# Substitutions in a minibinder against a bacterial NUDIX domain-containing protein

Target, a bacterial NUDIX domain-containing protein: MIQQRFQLPIFTSLIVRKNHQILLLKRNKDKVCGGFYAFPGGGVDGNEPVTTATVREAQEEIGVTIDLKDLKFVHVFHFSRKNDVEYVNFFFEVQQWQGVPENKEPEKCDEAVWFDLDHLPEKILPSHQHVLAMIKNKIEFSEYGWSE

Starting minibinder, 82 residues: MSLRERFEKAFALVLKAMEKFLEEGGSTRALYREAQRYTEKYGIVSKKDQVEFANFVLENTEDKPKELRDLVVDVLLNLFGD

Predicted structure:
Amino acid sequence: MIQQRFQLPIFTSLIVRKNHQILLLKRNKDKVCGGFYAFPGGGVDGNEPVTTATVREAQEEIGVTIDLKDLKFVHVFHFSRKNDVEYVNFFFEVQQWQGVPENKEPEKCDEAVWFDLDHLPEKILPSHQHVLAMIKNKIEFSEYGWSE
Amino acid sequence: MSLRERFEKAFALVLKAMEKFLEEGGSTRALYREAQRYTEKYGIVSKKDQVEFANFVLENTEDKPKELRDLVVDVLLNLFGD
Repeated sequence: MIQQRFQLPIFTSLIVRKNHQILLLKRNKDKVCGGFYAFPGGGVDGNEPVTTATVREAQEEIGVTIDLKDLKFVHVFHFSRKNDVEYVNFFFEVQQWQGVPENKEPEKCDEAVWFDLDHLPEKILPSHQHVLAMIKNKIEFSEYGWSE
Repeated sequence: MSLRERFEKAFALVLKAMEKFLEEGGSTRALYREAQRYTEKYGIVSKKDQVEFANFVLENTEDKPKELRDLVVDVLLNLFGD
């Protein structure tokens, strides 16, 4: 029994928090909007839970090992993109891991940088700035990029 | 028409569309499609041209209010961000 339904990618992002600081990745300067900061994260590959994808992406991008029990769900949004491209992005927070975070994907990322939550850079992707505001206000769901 | 001239013309139209969207509201998807039409009209289709145009737009909107600067980033990422 095969049902033809609208399908969209699932992405996951990770807020790596140490005390009052979070880790952000600086987009490669040769990419569109290079120099902007974003959370570590990536796509869910299928046949894996989103929390497993989150741990996998953390290992791949910043080289840390995270126990699934230490992930805390903090937000999810339904993101709108042009030409009917859209996705769902889950956001988790972690405060415990093994290893020292570092940039493991130099072709995508120029550096991994810790920022104080009270002194965040201005150049954070607007959708990720939105998520930080949602988390601060304890809002767990949003629809980003949809017309009103 | 030189590449710079094409960038200037596409930027003028995209900027006008974004400013109208912020003033009047409307469909976010319609804004993205309109911006795509303008960039394609002026031949901004190769990955190299898209990155260069994005940098041109960012540089020429640095002095705009934050709301517009954020919309610029969202539009550029939606058009070219893969």

All structures and outcomes here come from computational prediction, and none has been confirmed by experiment.

## T28Q

T28Q is expected to help. In the starting design, T28 on the binder's second helix rests against target G145 and hydrogen bonds to its backbone. Glutamine keeps the packing and gives up that bond, while its own backbone pairs with that of target S147. Elsewhere, binder V51 comes to lie against target K31. The gain may reflect a better fit along the target's C-terminal loop, although the new bond is between main chains, so the side chain's role could be indirect. This variant becomes the reference.

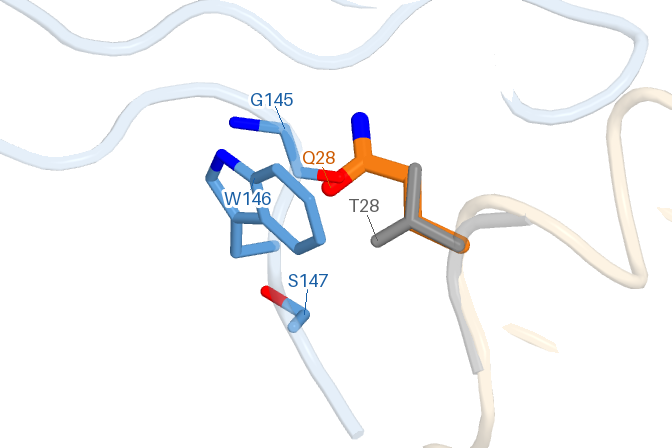
T28Q beside target G145, W146 and S147, with the old side chain in gray, the new one in orange and target residues in blue. Dashes in these pictures mark polar contacts in a single prediction; the text goes by what most predictions agree on, which may be fewer bonds.

## Q36G/L77N

This pair is expected to hurt badly. Binder Q36 only grazes target K82 and N83, and glycine makes no lasting contact. L77, on the fourth helix, lies against target C33 and L125. Asparagine exchanges that nonpolar packing for a hydrogen bond to target R27 and a backbone hydrogen bond to R81, and binder L58 and L76 also come away from C33.

Other contacts appear, from binder Q28 to target S147, N78 to R81 and L79 to K82, without rescuing the variant. A polar amide on a hydrophobic patch is the likely problem, though the two substitutions are not separated here. The reference stays as it is.

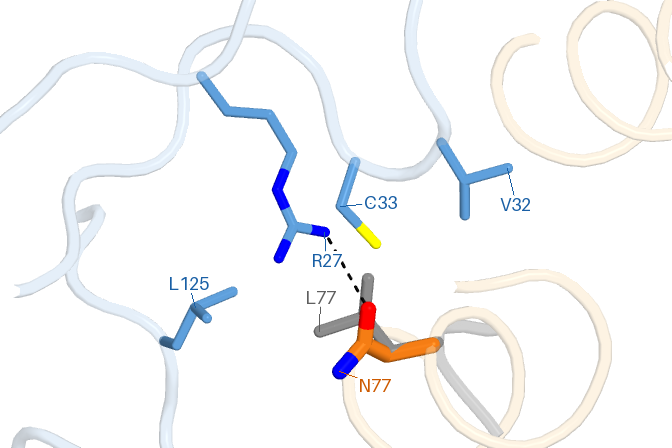
L77N shown with target R27, V32, C33 and L125.

## L79A

L79A is expected to hurt considerably. Binder L79, in the fourth helix, makes a backbone hydrogen bond to target K82, whereas alanine hardly reaches that residue. The losses spread: binder Q28 loses its main-chain pairing with target S147, R29 its hydrogen bond to S80, and F80 its packing on V32. Alanine has the same backbone groups as leucine, so the inference is that side-chain bulk holds this end of the helix in place. Leucine is kept.

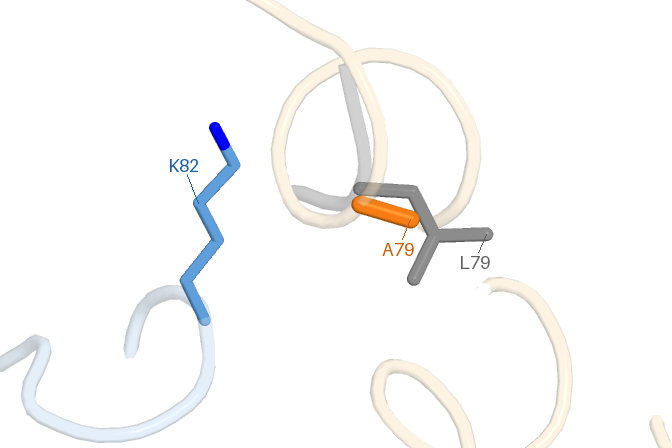
L79A next to target K82.

## S27K/R29V

Together, S27K and R29V are expected to hurt a great deal. Binder position 27, in the loop before the second helix, only skims target S147 and E148 as either serine or lysine. R29 does much more, hydrogen bonding to target S80, lying against D84 and W146, and forming a salt bridge with D84. Valine is short and uncharged, and just brushes S80 and K82.

The pairing of binder Q28 with target S147 also disappears, along with the R33 salt bridge to D84 and the N78 bond to the K82 backbone. Removing the arginine is the more plausible cause, and neither substitution is retained.

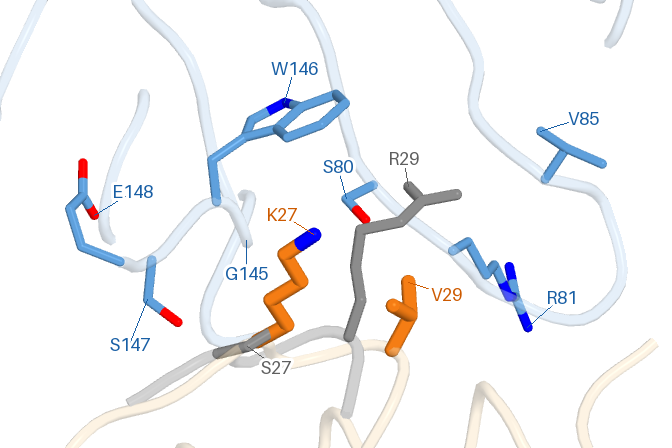
R29V and S27K among target S80, R81, V85 and G145 to E148.

## Q36G/L79I

Q36G/L79I is expected to help. Glycine again removes the faint contact of binder Q36 with target K82 and N83. Isoleucine at 79 preserves the backbone hydrogen bond to K82 and adds packing against it, plausibly because a branched hydrocarbon suits the nonpolar stem of a lysine. Binder V51 gains contact with target V32, while N78 loses its bond to the K82 backbone.

The result fits a need for bulk at 79, although the benefit cannot be assigned to either substitution. It also shows that G36 can be tolerated, which points further toward L77N in the earlier pair. Both substitutions enter the reference.

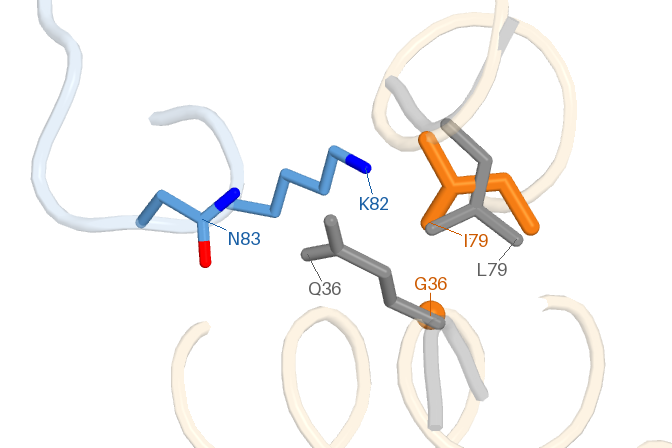
L79I and Q36G near target K82 and N83.

## R29K/D82Q

R29K with D82Q is expected to hurt. Lysine at binder position 29 keeps the positive charge, the packing on target S80 and W146, and the salt bridge to D84, and it adds a bridge to E86. It lacks arginine's hydrogen bond to S80 and its packing on D84. At the binder's C-terminus, D82 has only marginal contact with target R81, while glutamine makes a backbone hydrogen bond to it.

Charge alone may be insufficient at 29, where arginine's broad guanidinium group offers more ways to donate hydrogen bonds, but D82Q could also contribute. The reference is unchanged.

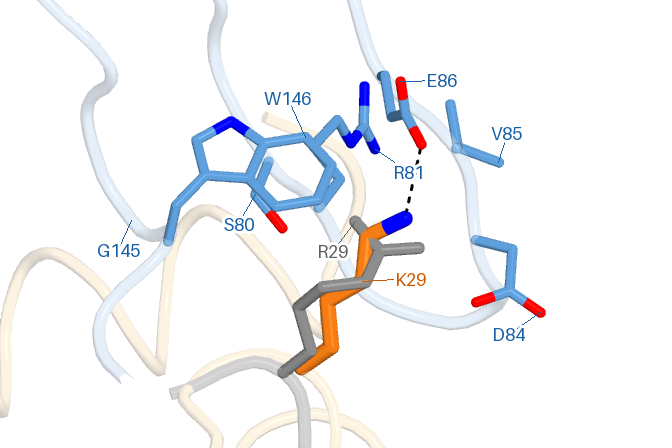
R29K with target S80, R81, D84, V85, E86, G145 and W146.

## Q28N/Y32D

These two substitutions in the second helix are expected to hurt severely. Binder Q28 lies along target G145 and S147 and hydrogen bonds to the backbone of W146 and S147. The shorter asparagine still bonds to S147, but loses the main-chain pairing and instead engages R81 and the G145 backbone. Binder Y32 rests on target R81 and K82, and aspartate replaces this packing with a salt bridge to R81. Binder R29 also loses contact with target W146.

An aromatic ring can cover the long stems of basic residues, and an exposed salt bridge may be a poor substitute. Either change could be responsible, and both are dropped.

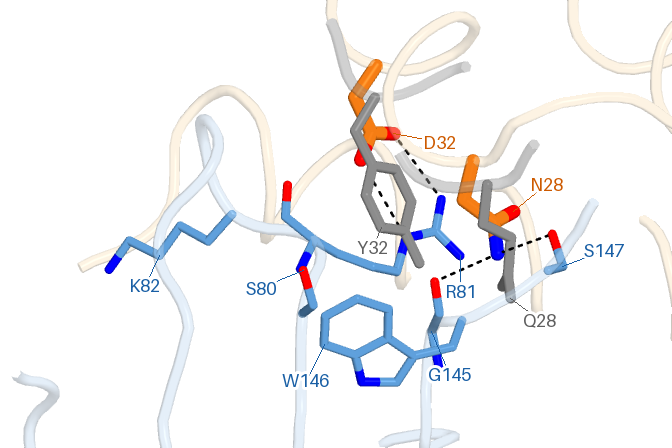
Q28N and Y32D with target S80 to K82 and G145 to S147.

## E24K/N78A

E24K/N78A is expected to help. Binder position 24, on the first helix, has no persistent target contact with either charge. On the fourth helix, N78 lies against target R81, while alanine only lightly meets R81 and K82. Binder Q28 gains a hydrogen bond to target S147.

The contacts at the substituted positions do not explain the improvement. Alanine favors helices more than asparagine does, and lysine may suit the end of the first helix, but both ideas are conjecture. The pair is carried forward in the new reference.

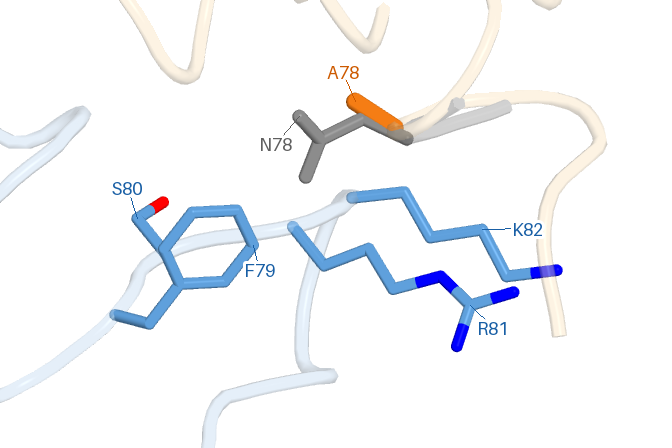
N78A beside target F79, S80, R81 and K82.

## V45T

V45T is expected to make little difference. This binder loop position has no stable contact with the target before or after. Threonine has nearly the shape of valine, and its hydroxyl finds no target partner. The reference keeps valine.

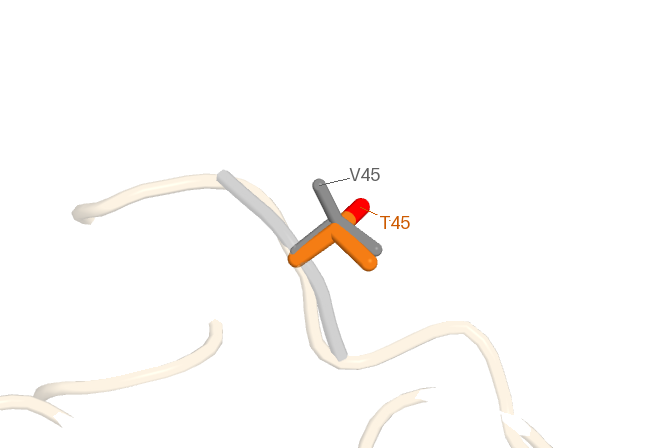
V45T, with no target residue close enough to be drawn.

## K41Q/F56Y

No appreciable change is expected from K41Q/F56Y. Binder positions 41 and 56, on the second and third helices, stay out of regular contact with the target. Removing a charge and adding a ring hydroxyl there appear to leave the interface alone, and neither is adopted.

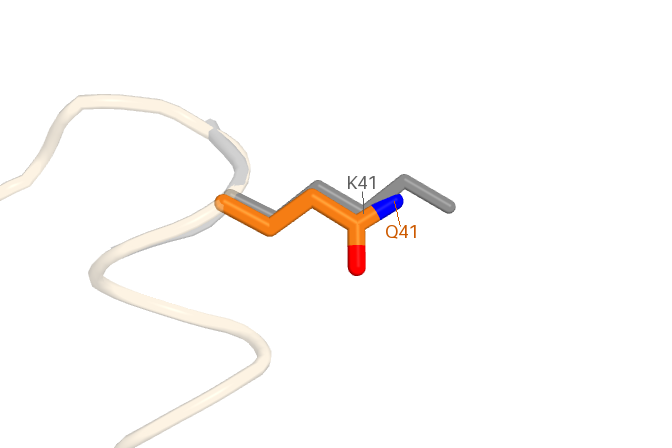
K41Q, with no target residue near enough to show.

## E67A

E67A is expected to be about neutral. Although it belongs to the binder's fourth helix, which supplies much of the interface, neither glutamate nor alanine engages the target consistently. The charge seems dispensable for the modelled interaction, and the reference retains E67.

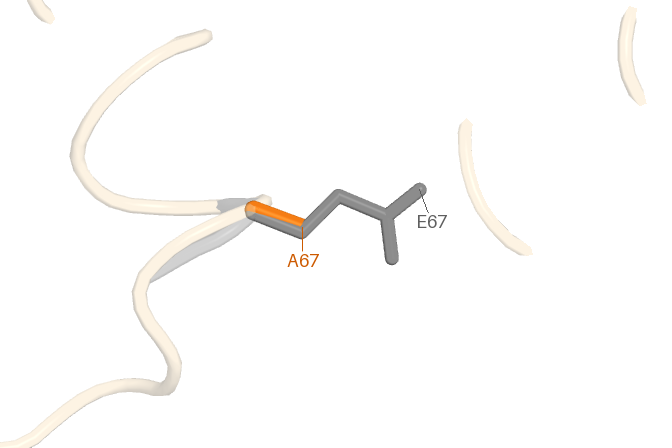
E67A, too far from the target for any of its residues to be drawn.

## R33K/A78N

R33K/A78N is expected to hurt. In the current reference, binder R33 has no lasting target contact, and lysine merely grazes target D84. Restoring asparagine at 78 turns a light touch on target R81 and K82 into packing on R81 and a hydrogen bond to the K82 backbone. Binder Q28 also gains a bond to the backbone of target W146.

These added contacts do not account for the decline. Both comparisons at 78 favor the design with alanine, but each includes a second substitution, so the preference is tentative. R33 and A78 remain.

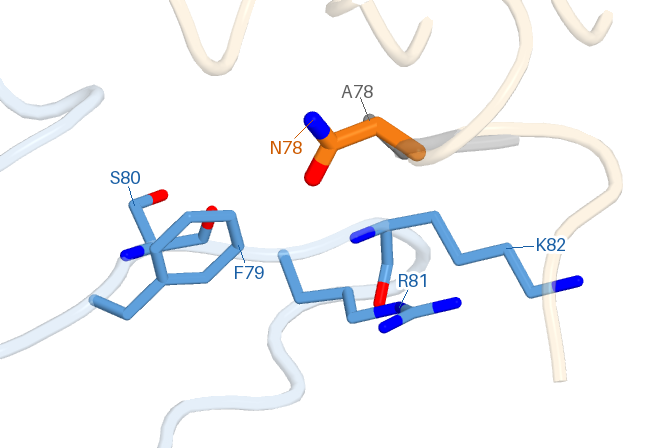
A78N with target F79, S80, R81 and K82.

## V51A/V73Q

This pair is expected to hurt greatly. In the reference, binder V51 on the third helix sits against target D30, K31 and V32, and V73 on the fourth helix meets F36 and P126. The variant cannot be placed on the target with confidence, so its contacts are unknown. Shrinking one valine and putting a polar amide against an aromatic ring and a proline could each weaken the packing. Both valines stay.

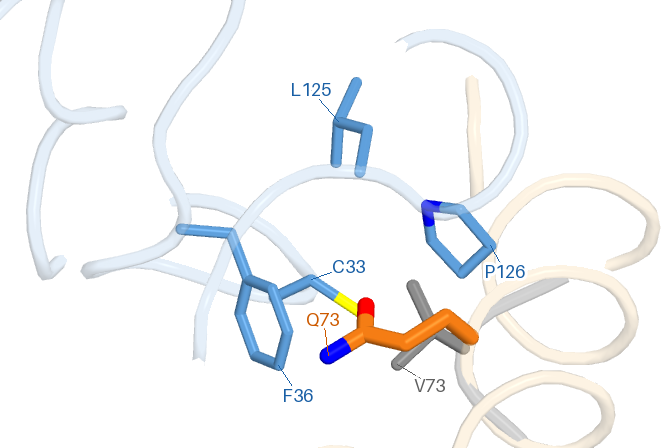
V73Q laid onto the earlier design's pose, with target C33, F36, L125 and P126.

## E52A

E52A is expected to have essentially no effect. Unlike its neighbor V51, binder position 52 forms no sustained target contact, as either glutamate or alanine. Adjacent helical residues point in different directions, which can give them very different roles. The substitution is not kept.

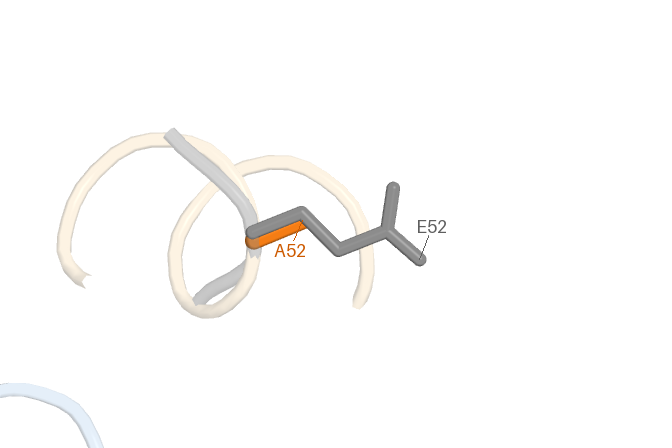
E52A, with no target residue within drawing range.

## M18L

M18L is expected to neither help nor hurt. It exchanges similarly sized hydrophobic residues in the binder's first helix, and neither makes regular contact with the target. Methionine stays in the reference.

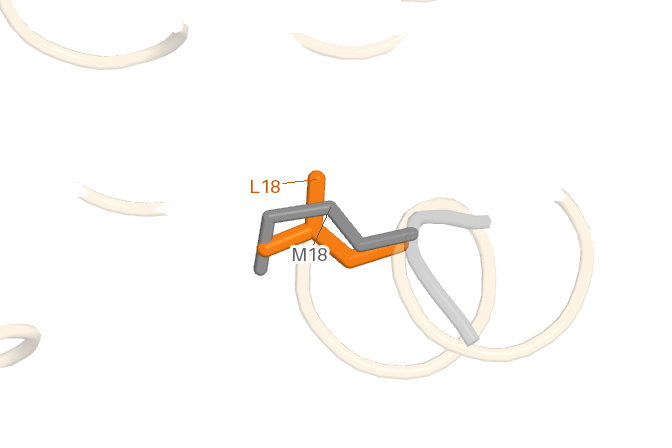
M18L, with no target residue nearby to draw.

## R29T

On its own, R29T is expected to hurt. Binder R29 hydrogen bonds to target S80 and lies against S80 and W146, while threonine scarcely reaches S80 and G145. Neighboring binder Q28 loses both its packing on target S147 and a hydrogen bond to it.

This variant isolates position 29. A small polar residue does not replace arginine, whose reach seems to support the adjacent contacts as well as its own. R29 is retained.

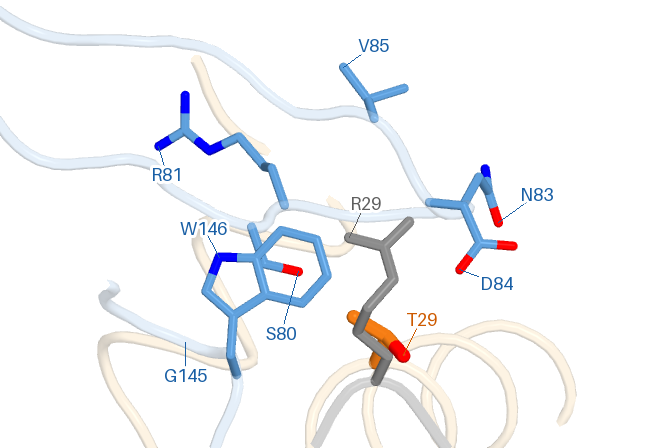
R29T with target S80, R81, N83, D84, V85, G145 and W146.

## R29Y/L58V

R29Y/L58V is expected to hurt markedly. Tyrosine at binder position 29 settles against target R81, abandoning arginine's contacts with S80 and W146. On the third helix, binder L58 spans target C33 and F36, while the shorter valine reaches only F36.

Both changes may contribute. Every replacement tried at 29 loses the S80 hydrogen bond and belongs to a poorer variant, which suggests that arginine's geometry matters beyond size or charge. The reference stands.

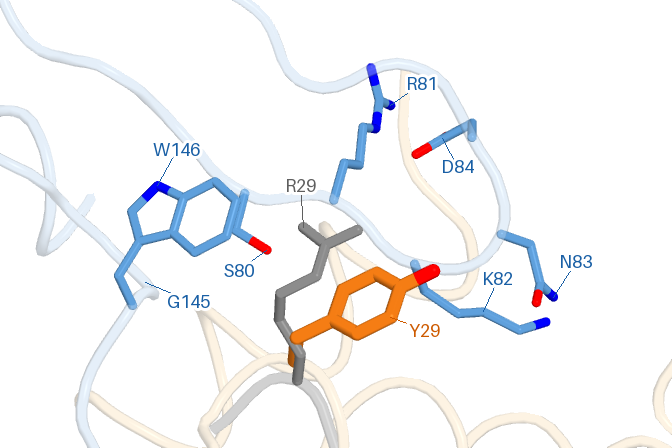
R29Y with target S80 to D84, G145 and W146.

## What the predictions favor

The best design combines E24K, T28Q, Q36G, N78A and L79I. It has a confidently modelled interface and is predicted to bind far better than the starting design.

Final sequence: MSLRERFEKAFALVLKAMEKFLEKGGSQRALYREAGRYTEKYGIVSKKDQVEFANFVLENTEDKPKELRDLVVDVLLAIFGD

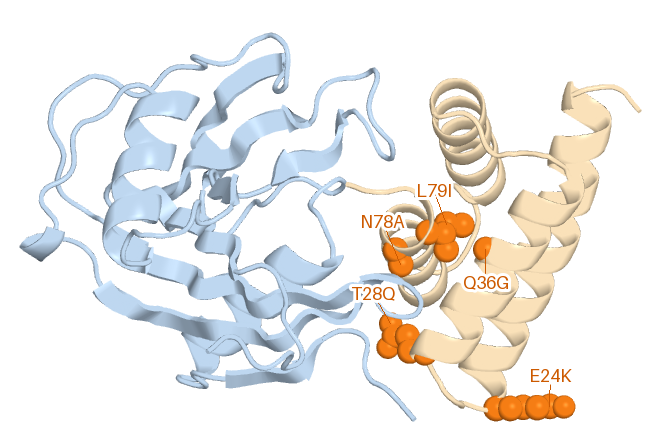
The final complex, with the target in pale blue, the binder in pale orange and side chains that differ from the start as orange spheres.

The predictions favor nonpolar side chains over target V32, C33, F36 and P126, supplied by binder V51, L58, V73, L76, L77 and F80. Beside this patch, binder K66 hydrogen bonds to target Q129, D70 rests on P126, and D74 meets P126 and bonds to Y144. These three polar residues and L76 and F80 are never varied, so their importance is inferred from contacts alone.

On the second helix, the models prefer glutamine to threonine at 28, along target G145 and S147, and arginine at 29, against S80 and W146. Binder Y32 covers target R81 and K82, and the C-terminal G81 and D82 make backbone hydrogen bonds to target R81. Position 79 appears to need a bulky aliphatic residue, and alanine is tentatively favored at 78.

The changes to avoid are replacing R29, trimming position 79 to alanine and, on the evidence of paired substitutions, making the hydrophobic contacts smaller or more polar. Extra hydrogen bonds or salt bridges do not reliably compensate for lost packing, and the substitutions tried at binder positions 18, 41, 45, 52, 56 and 67 leave predicted binding about the same.